# Designing a minibinder against a DUF930 domain-containing protein

The target is a DUF930 domain-containing protein from the Brucella/Ochrobactrum group.

Target sequence: MFSLKKAARKFTLALSLATHVLMPLPLQSVTVAHSMDARVRSQLIRLDPLTRLEQRCNLEAMERITRENHHYDVDKVLAYAYSDPTIKSRGIQAQGAAMRSRGVWYKLSYSCRTKDNYLGIVSFNYNIGGVIPKKDWDHHYLVP

Starting binder sequence: MKEFKITSFTIAVPKKEDLTPEEIEELERKAKEFYKKTGAEIELIYTGRRPGGMIPPTSKILD

Modelled complex:
């Protein structure tokens, strides 16, 4: 009197389909042009470590600010125009910096953290301040 | 992406009044040698300002 009807073959199989999709590995953001980076990298590594940190972060400032702010075209950054930066753990906080864009100097603050012997950027943040009057440029070592 | 542009590094060194003429000439000679070796320009700024007395000796700045 025992029947196996319980083996009810209905499995609505649960298409528990694995939606755990393997996201195909996206290309990392390592599409930097090798020839440009390789040349700049070879120039930076010839600087002493502290200078390399400063120059790498200044390059990042110029590139990032110009890219993110179309009315700026930053071609020079001085990390210590108004005060000395703070340096810790392969990072630099430049609270008294200045940037030049289209022949005008602006106050700048930035925070920069690096990796890979100061060549890679972990994080970069900035705040653009006011125009620096031309009469103040010499006092802050700002070239025209 | 952009046209070729010469890399330029602005590097703080001691104030001119704290350097001998010979030391100034050596810094400028090293800046020229750096350009010849690497293609990057060095702009020396005689500010006397670098973090925490971290201005390296003149002999080490560009070696």
């Amino acid at each position: 009197m025992f029947s196996l009807k319980k083996a009810a073959r209905k499995f609505t199989l649960a298409l528990s389909l694995a939606t755990h999709v393997l996201m195909p590995l996206p290309l990392q953001s390592v599409t930097v042009a090798h020839s440009m980076d390789a040349r700049v990298r070879s120039q930076l590594i010839r600087l002493d470590p502290l200078t390399r940190l400063e120059q790498r972060c200044n390059l990042e400032a110029m590139e990032r600010i110009t890219r993110e702010n179309h009315h700026y075209d930053v071609d020079k950054v001085l990390a210590y125009a108004y005060s000395d930066p703070t340096i810790k753990s392969r990072g630099i906080q430049a609270q008294g910096a200045a940037m030049r864009s289209r022949g005008v100097w602006y106050k700048l603050s930035y925070s920069c953290r690096t990796k890979d012997n100061y060549l890679g950027i972990v994080s970069f943040n900035y705040n653009i301040g006011g125009v620096i009057p031309k009469k103040d440029w010499d006092h802050h070592y700002l070239v025209p | 992406m952009k046209e070729f542009k010469i890399t330029s590094f602005t590097i703080a060194v001691p104030k001119k009044e704290d350097l001998t003429p010979e030391e100034i000439e050596e810094l400028e000679r090293k800046a020229k040698e750096f350009y010849k070796k690497t293609g990057a320009e060095i702009e020396l700024i005689y500010t006397g300002r670098r973090p925490g007395g971290m201005i390296p000796p003149t002999s080490k700045i560009l070696d």

Every structure and binding effect described here is predicted by computation rather than measured.

## The binder's strands and the loop beside target Gln43

The first trial applies Glu43Asn/Ile61Leu to the binder. Glu43, in the second strand, forms a salt bridge with target Lys76, while the loop residue Ile61 grazes target Asp48. Predicted binding is essentially unchanged, and the starting design remains the running best. Asn43 only brushes target Lys76 and Leu61 has no stable contact. The salt bridge seems dispensable here, although new packing elsewhere may offset its loss.

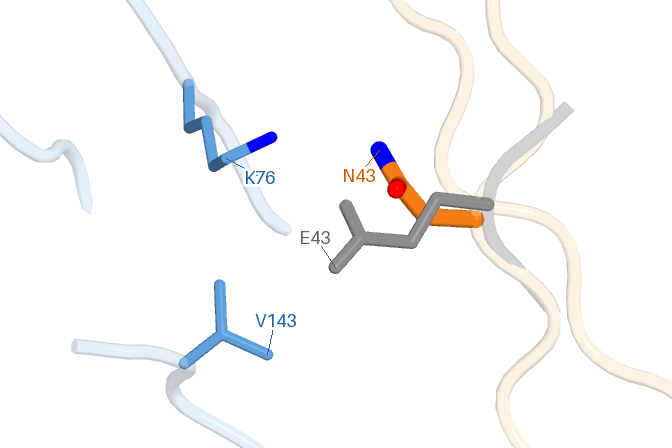
Glu43Asn beside target Lys76 and Val143, with the old side chain in gray, the new one in orange and target residues in blue. Each close-up shows one of several predicted models, with close polar atoms joined by dashes; only those that persist from model to model count as bonds in the text.

Ala40Leu enlarges a loop residue that rests against target Gln43. The calculation strongly disfavors it and yields no reliable bound arrangement. A space that suits a methyl group may be too tight for leucine.

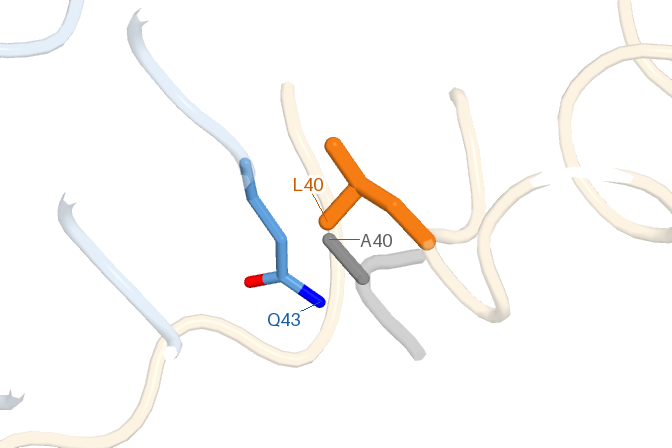
Ala40Leu beside target Gln43.

Ala40Met/Ile61Leu places a more flexible side chain beside target Gln43 and again alters the residue near target Asp48. The variant is a poorer predicted binder and cannot be placed on the target with confidence. Crowding at binder position 40 is again plausible, though the methionine is not tested alone.

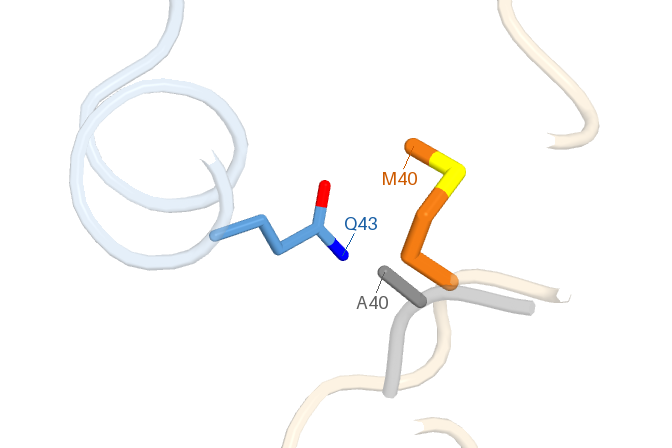
Ala40Met beside target Gln43.

Ile11Leu changes a first-strand residue that lies against target Thr51. The modelled interface improves, and this design becomes the running best. Leu11 meets target Gln55 and the binder shifts, bringing its Phe9 against target Leu59 and its Phe34 and Thr38 against target Gln43. Moving the side-chain branch away from the backbone may let the strand and helix settle more closely onto the target.

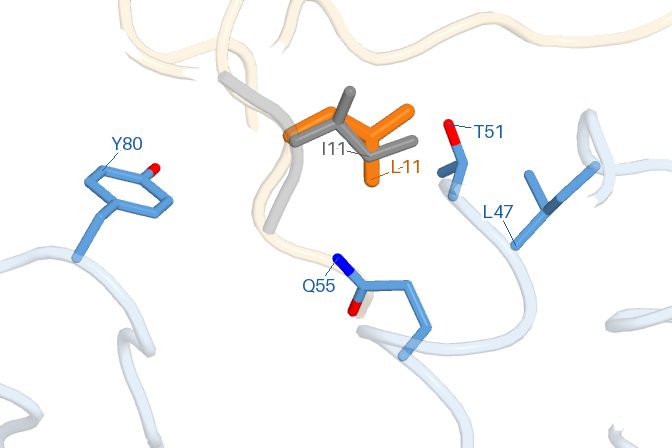
Ile11Leu among target Leu47, Thr51, Gln55 and Tyr80.

## The binder's amino terminus and long carboxy-terminal loop

Arg49Gly removes a loop side chain that, in the running best, only skims target Tyr141. The edit is expected to reduce affinity. Gly49 keeps the same marginal contact, so the contacts offer no explanation, although glycine may loosen the loop.

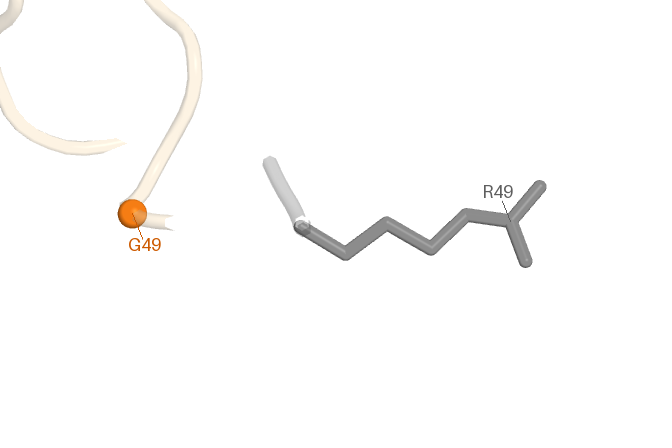
Arg49Gly, with the old binder laid onto the new pose and no target residue near enough to draw.

Met1Tyr/Thr7Glu alters the amino-terminal loop, where Met1 has no lasting target contact and Thr7 hydrogen-bonds to target Gln43. This is a much poorer predicted binder, with no dependable pose. Replacing a small hydrogen-bonding group with a longer, charged one could be responsible, but the edits cannot be separated.

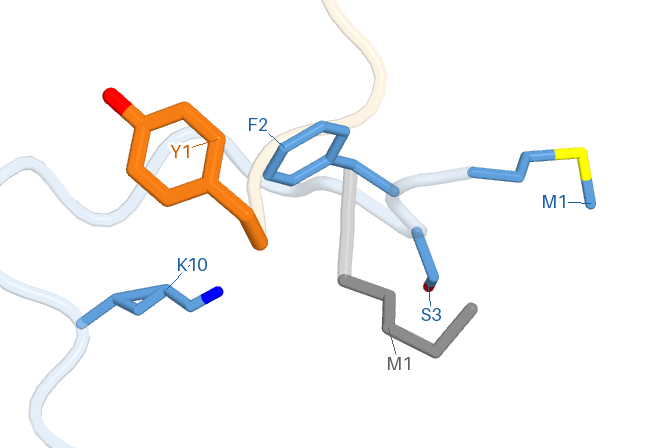
Met1Tyr, with the variant laid onto the earlier pose, near target Met1, Phe2, Ser3 and Lys10.

Ile55Val/Ile61Leu modifies loop residues at the fringe of the interface, the former near target Asp84 and the latter near target Arg46 and Leu47. The modelled interface deteriorates. In a shifted pose, Val55 grazes target Thr51 and Leu61 grazes target Leu47. Binder Arg50 trades its salt bridge with target Asp84 for one with target Glu54, and binder Lys60 loses its backbone hydrogen bond to target Asp48. Even conservative edits can apparently unseat this loop.

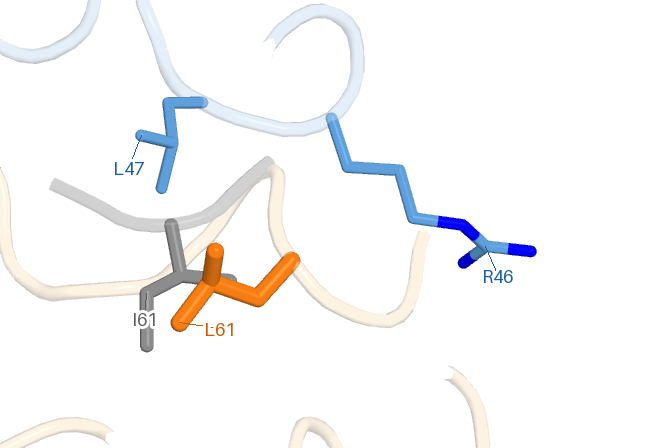
Ile61Leu beside target Arg46 and Leu47.

Lys2His/Arg50Lys replaces a lysine that brushes target Leu4 and an arginine that lies against target Tyr141 and forms a salt bridge with target Asp84. The pair is favored by the calculation and is carried forward. His2 has no stable contact and Lys50 scarcely reaches target Asp84, but the binder moves so that its Arg49 and Pro51 meet target Tyr80, with Arg49 also hydrogen-bonding to that residue's backbone. The gain may come from this repositioning, which cannot be assigned to either edit alone.

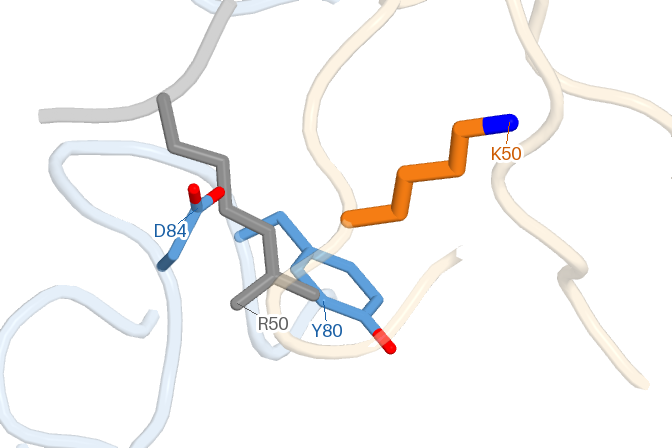
Arg50Lys near target Tyr80 and Asp84, with the old binder laid onto the new pose.

## The surface around target Tyr80 and Pro85

Ala12Asn/Pro51Ile changes a strand residue that touches target Tyr80 and a loop residue that touches target Tyr80 and Pro85. The variant is expected to be a much stronger binder and becomes the running best. Asn12 stays against target Tyr80, while Ile51 spans target Glu54, Tyr80, Pro85 and Ile87. The backbone of binder Gly52 now hydrogen-bonds to target Asp84 and Pro85, and binder Thr10 to target Lys76. Isoleucine plausibly fills a largely nonpolar patch while releasing proline's constraint on the backbone, though Asn12 may also contribute.

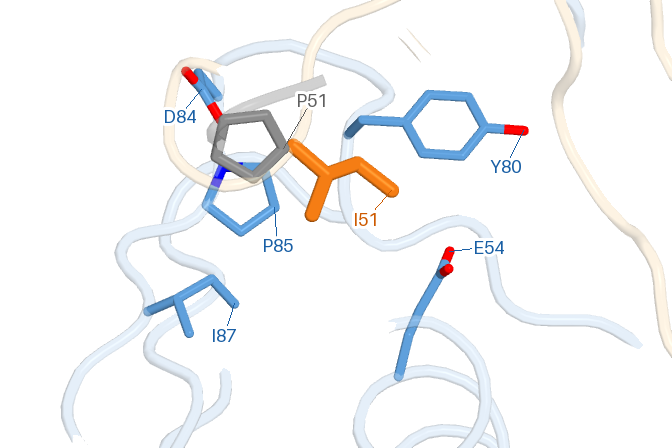
Pro51Ile among target Glu54, Tyr80, Asp84, Pro85 and Ile87.

Ile51Met/Leu62Phe exchanges that isoleucine together with Leu62, which lies along target Arg46, Leu47 and Asp48 and shares a backbone hydrogen bond with the arginine. The modelled interface deteriorates sharply. Met51 reaches target Leu50 and Ile92 but leaves target Tyr80, and Phe62 retains only target Leu47. Either replacement may fit its site less well than the compact, branched original.

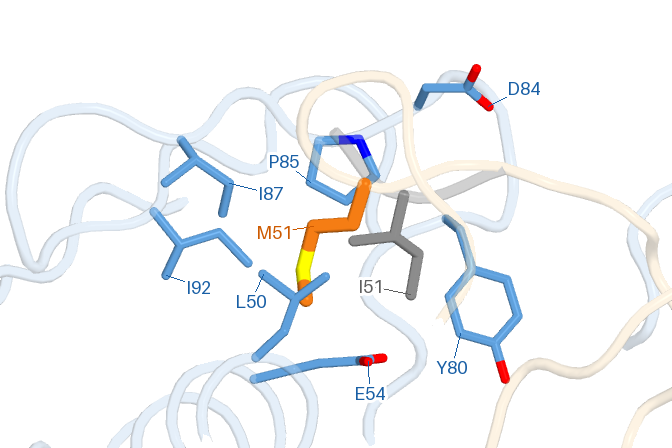
Ile51Met among target Leu50, Glu54, Tyr80, Asp84, Pro85, Ile87 and Ile92.

## Along the target's helices

Thr38Ile/Lys50Tyr alters a helix residue that rests on target Gln43 and hydrogen-bonds to it through the backbone, and a lysine loosely adjoining target Tyr80, Asp84 and Pro85. The edits are expected to reduce affinity greatly. Ile38 keeps the hydrogen bond but leans on target Arg46 instead, binder Phe34 loses its contact with target Gln43, and Tyr50 only grazes target Tyr80. Disturbed helix packing and the loss of a positive charge are both possible causes.

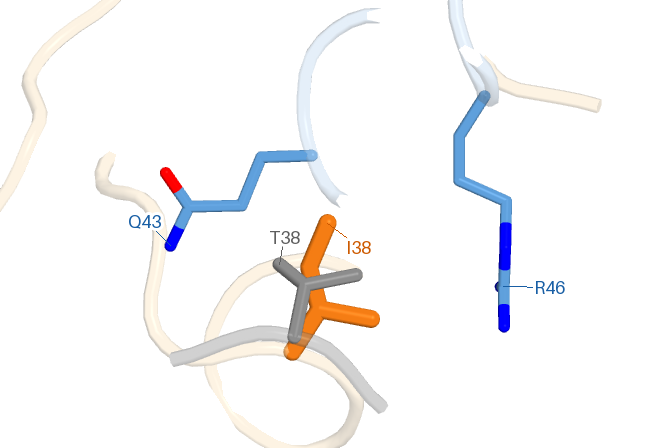
Thr38Ile beside target Gln43 and Arg46.

The next trial is Thr10Val/Lys60Ile. Thr10 hydrogen-bonds to target Lys76, touches target Leu78 and bonds through its backbone to target Gln55; Lys60 touches target Thr51 and pairs with the backbone of target Asp48. The calculation disfavors the variant. The new residues preserve these contacts except the bond to target Lys76, for which valine lacks a hydroxyl. That loss may matter, as may changes elsewhere, including the departure of binder Ile51 from target Tyr80.

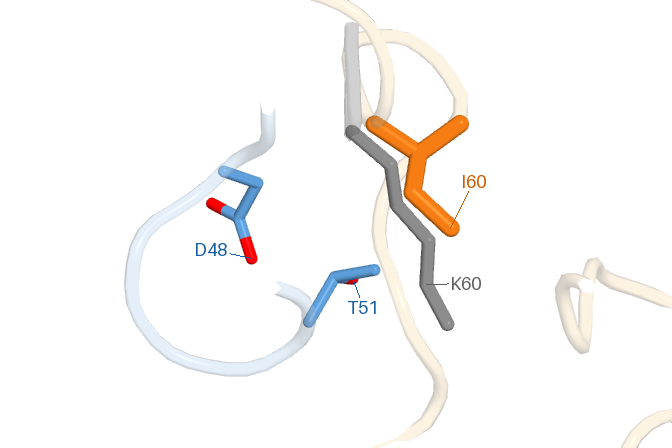
Lys60Ile beside target Asp48 and Thr51, with the old binder laid onto the new pose.

Ala40Val returns to the alanine against target Gln43. A much weaker binder is expected. Val40 still touches the glutamine, but binder Thr7 loses its hydrogen bond to it, and binder Phe9 parts from target Leu59. With the leucine and methionine trials, this suggests that the position has little room beyond a methyl group.

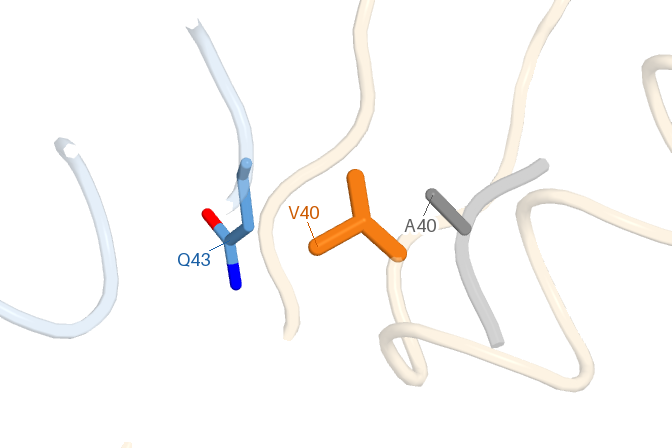
Ala40Val beside target Gln43.

## The binder loop facing target Asp84

Lys50Val changes only the lysine at the edge of target Tyr80, Asp84 and Pro85. It is strongly disfavored by the calculation. Val50 just reaches target Tyr80, while the neighboring binder Arg49 loses its hold on target Ala81 and Tyr141. As the tyrosine variant also suggests, a flexible, positive side chain may support this loop near the acidic target Asp84 despite making little direct contact.

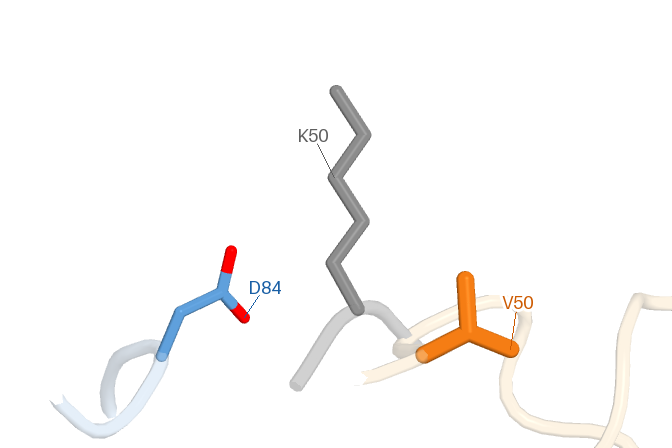
Lys50Val near target Asp84.

Glu3Arg/Arg49Lys reverses a negative charge close to target Asp37 and shortens Arg49, which lies against target Tyr80 and Tyr141 and hydrogen-bonds to the backbone of target Tyr80 and Ala81. The result is a poorer predicted binder. Arg3 finds no steady partner. Lys49 keeps the tyrosine packing and gains a salt bridge with target Asp84, but lacks the backbone bonds. Charge alone may not substitute for arginine's guanidinium group, although the edit is not isolated.

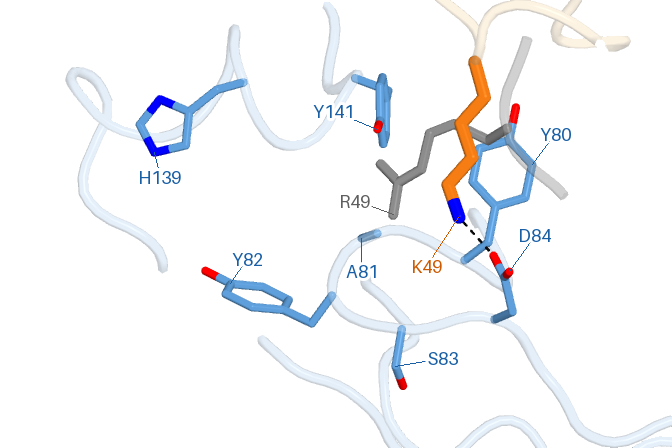
Arg49Lys beside target Tyr80 through Asp84, His139 and Tyr141.

Glu3Asp/Met54Phe shortens the acid near target Asp37 and replaces a methionine resting on target Leu50. The modelled interface deteriorates markedly. Neither new residue maintains a target contact, and binder Ile51 loses its packing with target Tyr80. A rigid ring may be unable to follow methionine's path to the target, though Asp3 could share responsibility.

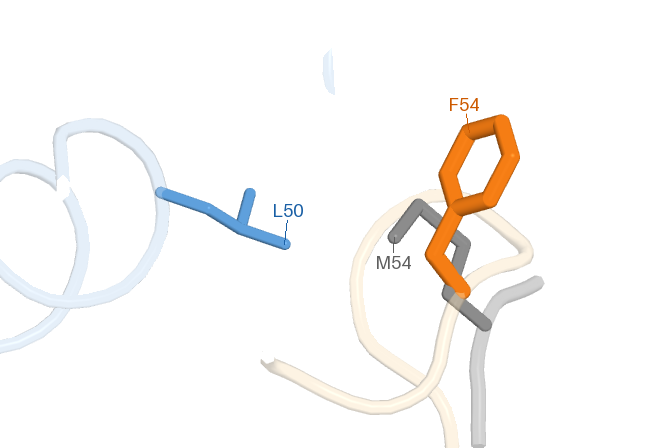
Met54Phe near target Leu50.

Arg49Leu puts a nonpolar side chain in place of the arginine that meets target Tyr80, Ala81 and Tyr141. The edit is expected to reduce affinity substantially. Leu49 still lies against the tyrosines, but its side chain cannot hydrogen-bond to the target backbone, and binder Thr10, Thr47 and Gly52 also lose hydrogen bonds. Packing alone appears insufficient, consistent with the preference for arginine in the glycine and lysine trials.

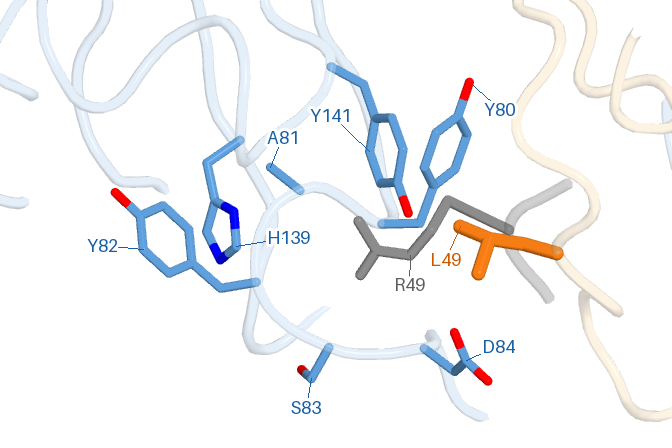
Arg49Leu beside target Tyr80 through Asp84, His139 and Tyr141.

Gly52Asn adds a side chain where the binder backbone hydrogen-bonds to target Asp84 and Pro85. This variant is a far poorer predicted binder. Asn52 touches target Ile87 and bonds to its backbone, but the original hydrogen bonds disappear. Glycine probably permits a close approach or a backbone shape that asparagine does not reproduce.

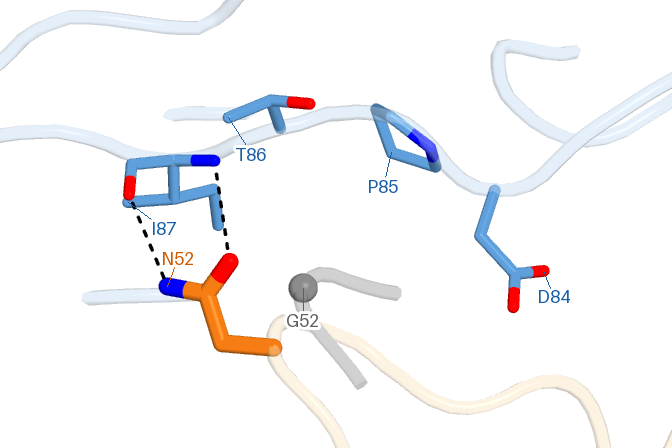
Gly52Asn beside target Asp84, Pro85, Thr86 and Ile87.

## The interface as a whole

The best design overall carries Lys2His/Ile11Leu/Ala12Asn/Arg50Lys/Pro51Ile. Its interface is modelled with confidence, and it is expected to be a much stronger binder than the starting design.

Final binder sequence: MHEFKITSFTLNVPKKEDLTPEEIEELERKAKEFYKKTGAEIELIYTGRKIGGMIPPTSKILD

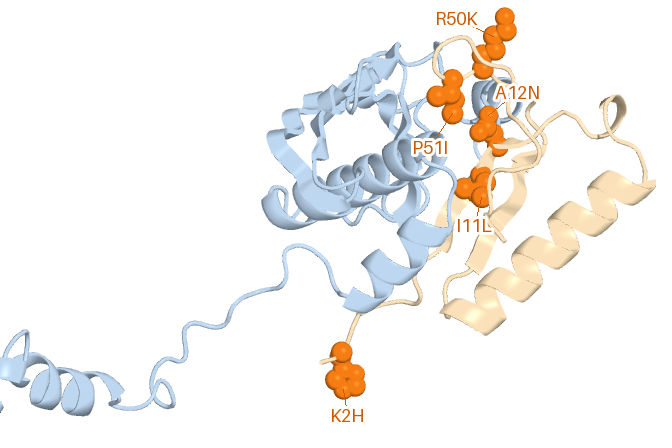
The final complex, with the target in pale blue, the binder in pale orange and side chains that differ from the start as orange spheres.

Along the target's helices, the predictions favor a hydrophobic face built from binder Phe9, Leu11 and Phe34. Leucine is preferred to isoleucine at position 11, while the phenylalanines are untested. Small binder residues, Thr7, Thr38 and especially Ala40, suit the space around target Gln43. Binder Thr10 offers a hydroxyl to target Lys76, Met54 a flexible nonpolar chain to target Leu50, and Lys60 and Leu62 backbone bonds to target Asp48 and Arg46, although these positions are tested only in paired edits.

Against the target segment from Tyr80 to Ile87, the predictions favor a binder loop with a hydrogen-bonding arginine at 49, a flexible lysine at 50, a branched hydrophobic isoleucine at 51 and glycine at 52. They disfavor added bulk at binder positions 40 and 52, uncharged replacements at 49 and 50, and, less certainly, aromatic rings at 54 and 62. In these models, a new side-chain contact seldom compensates for lost hydrogen bonds to the target's backbone.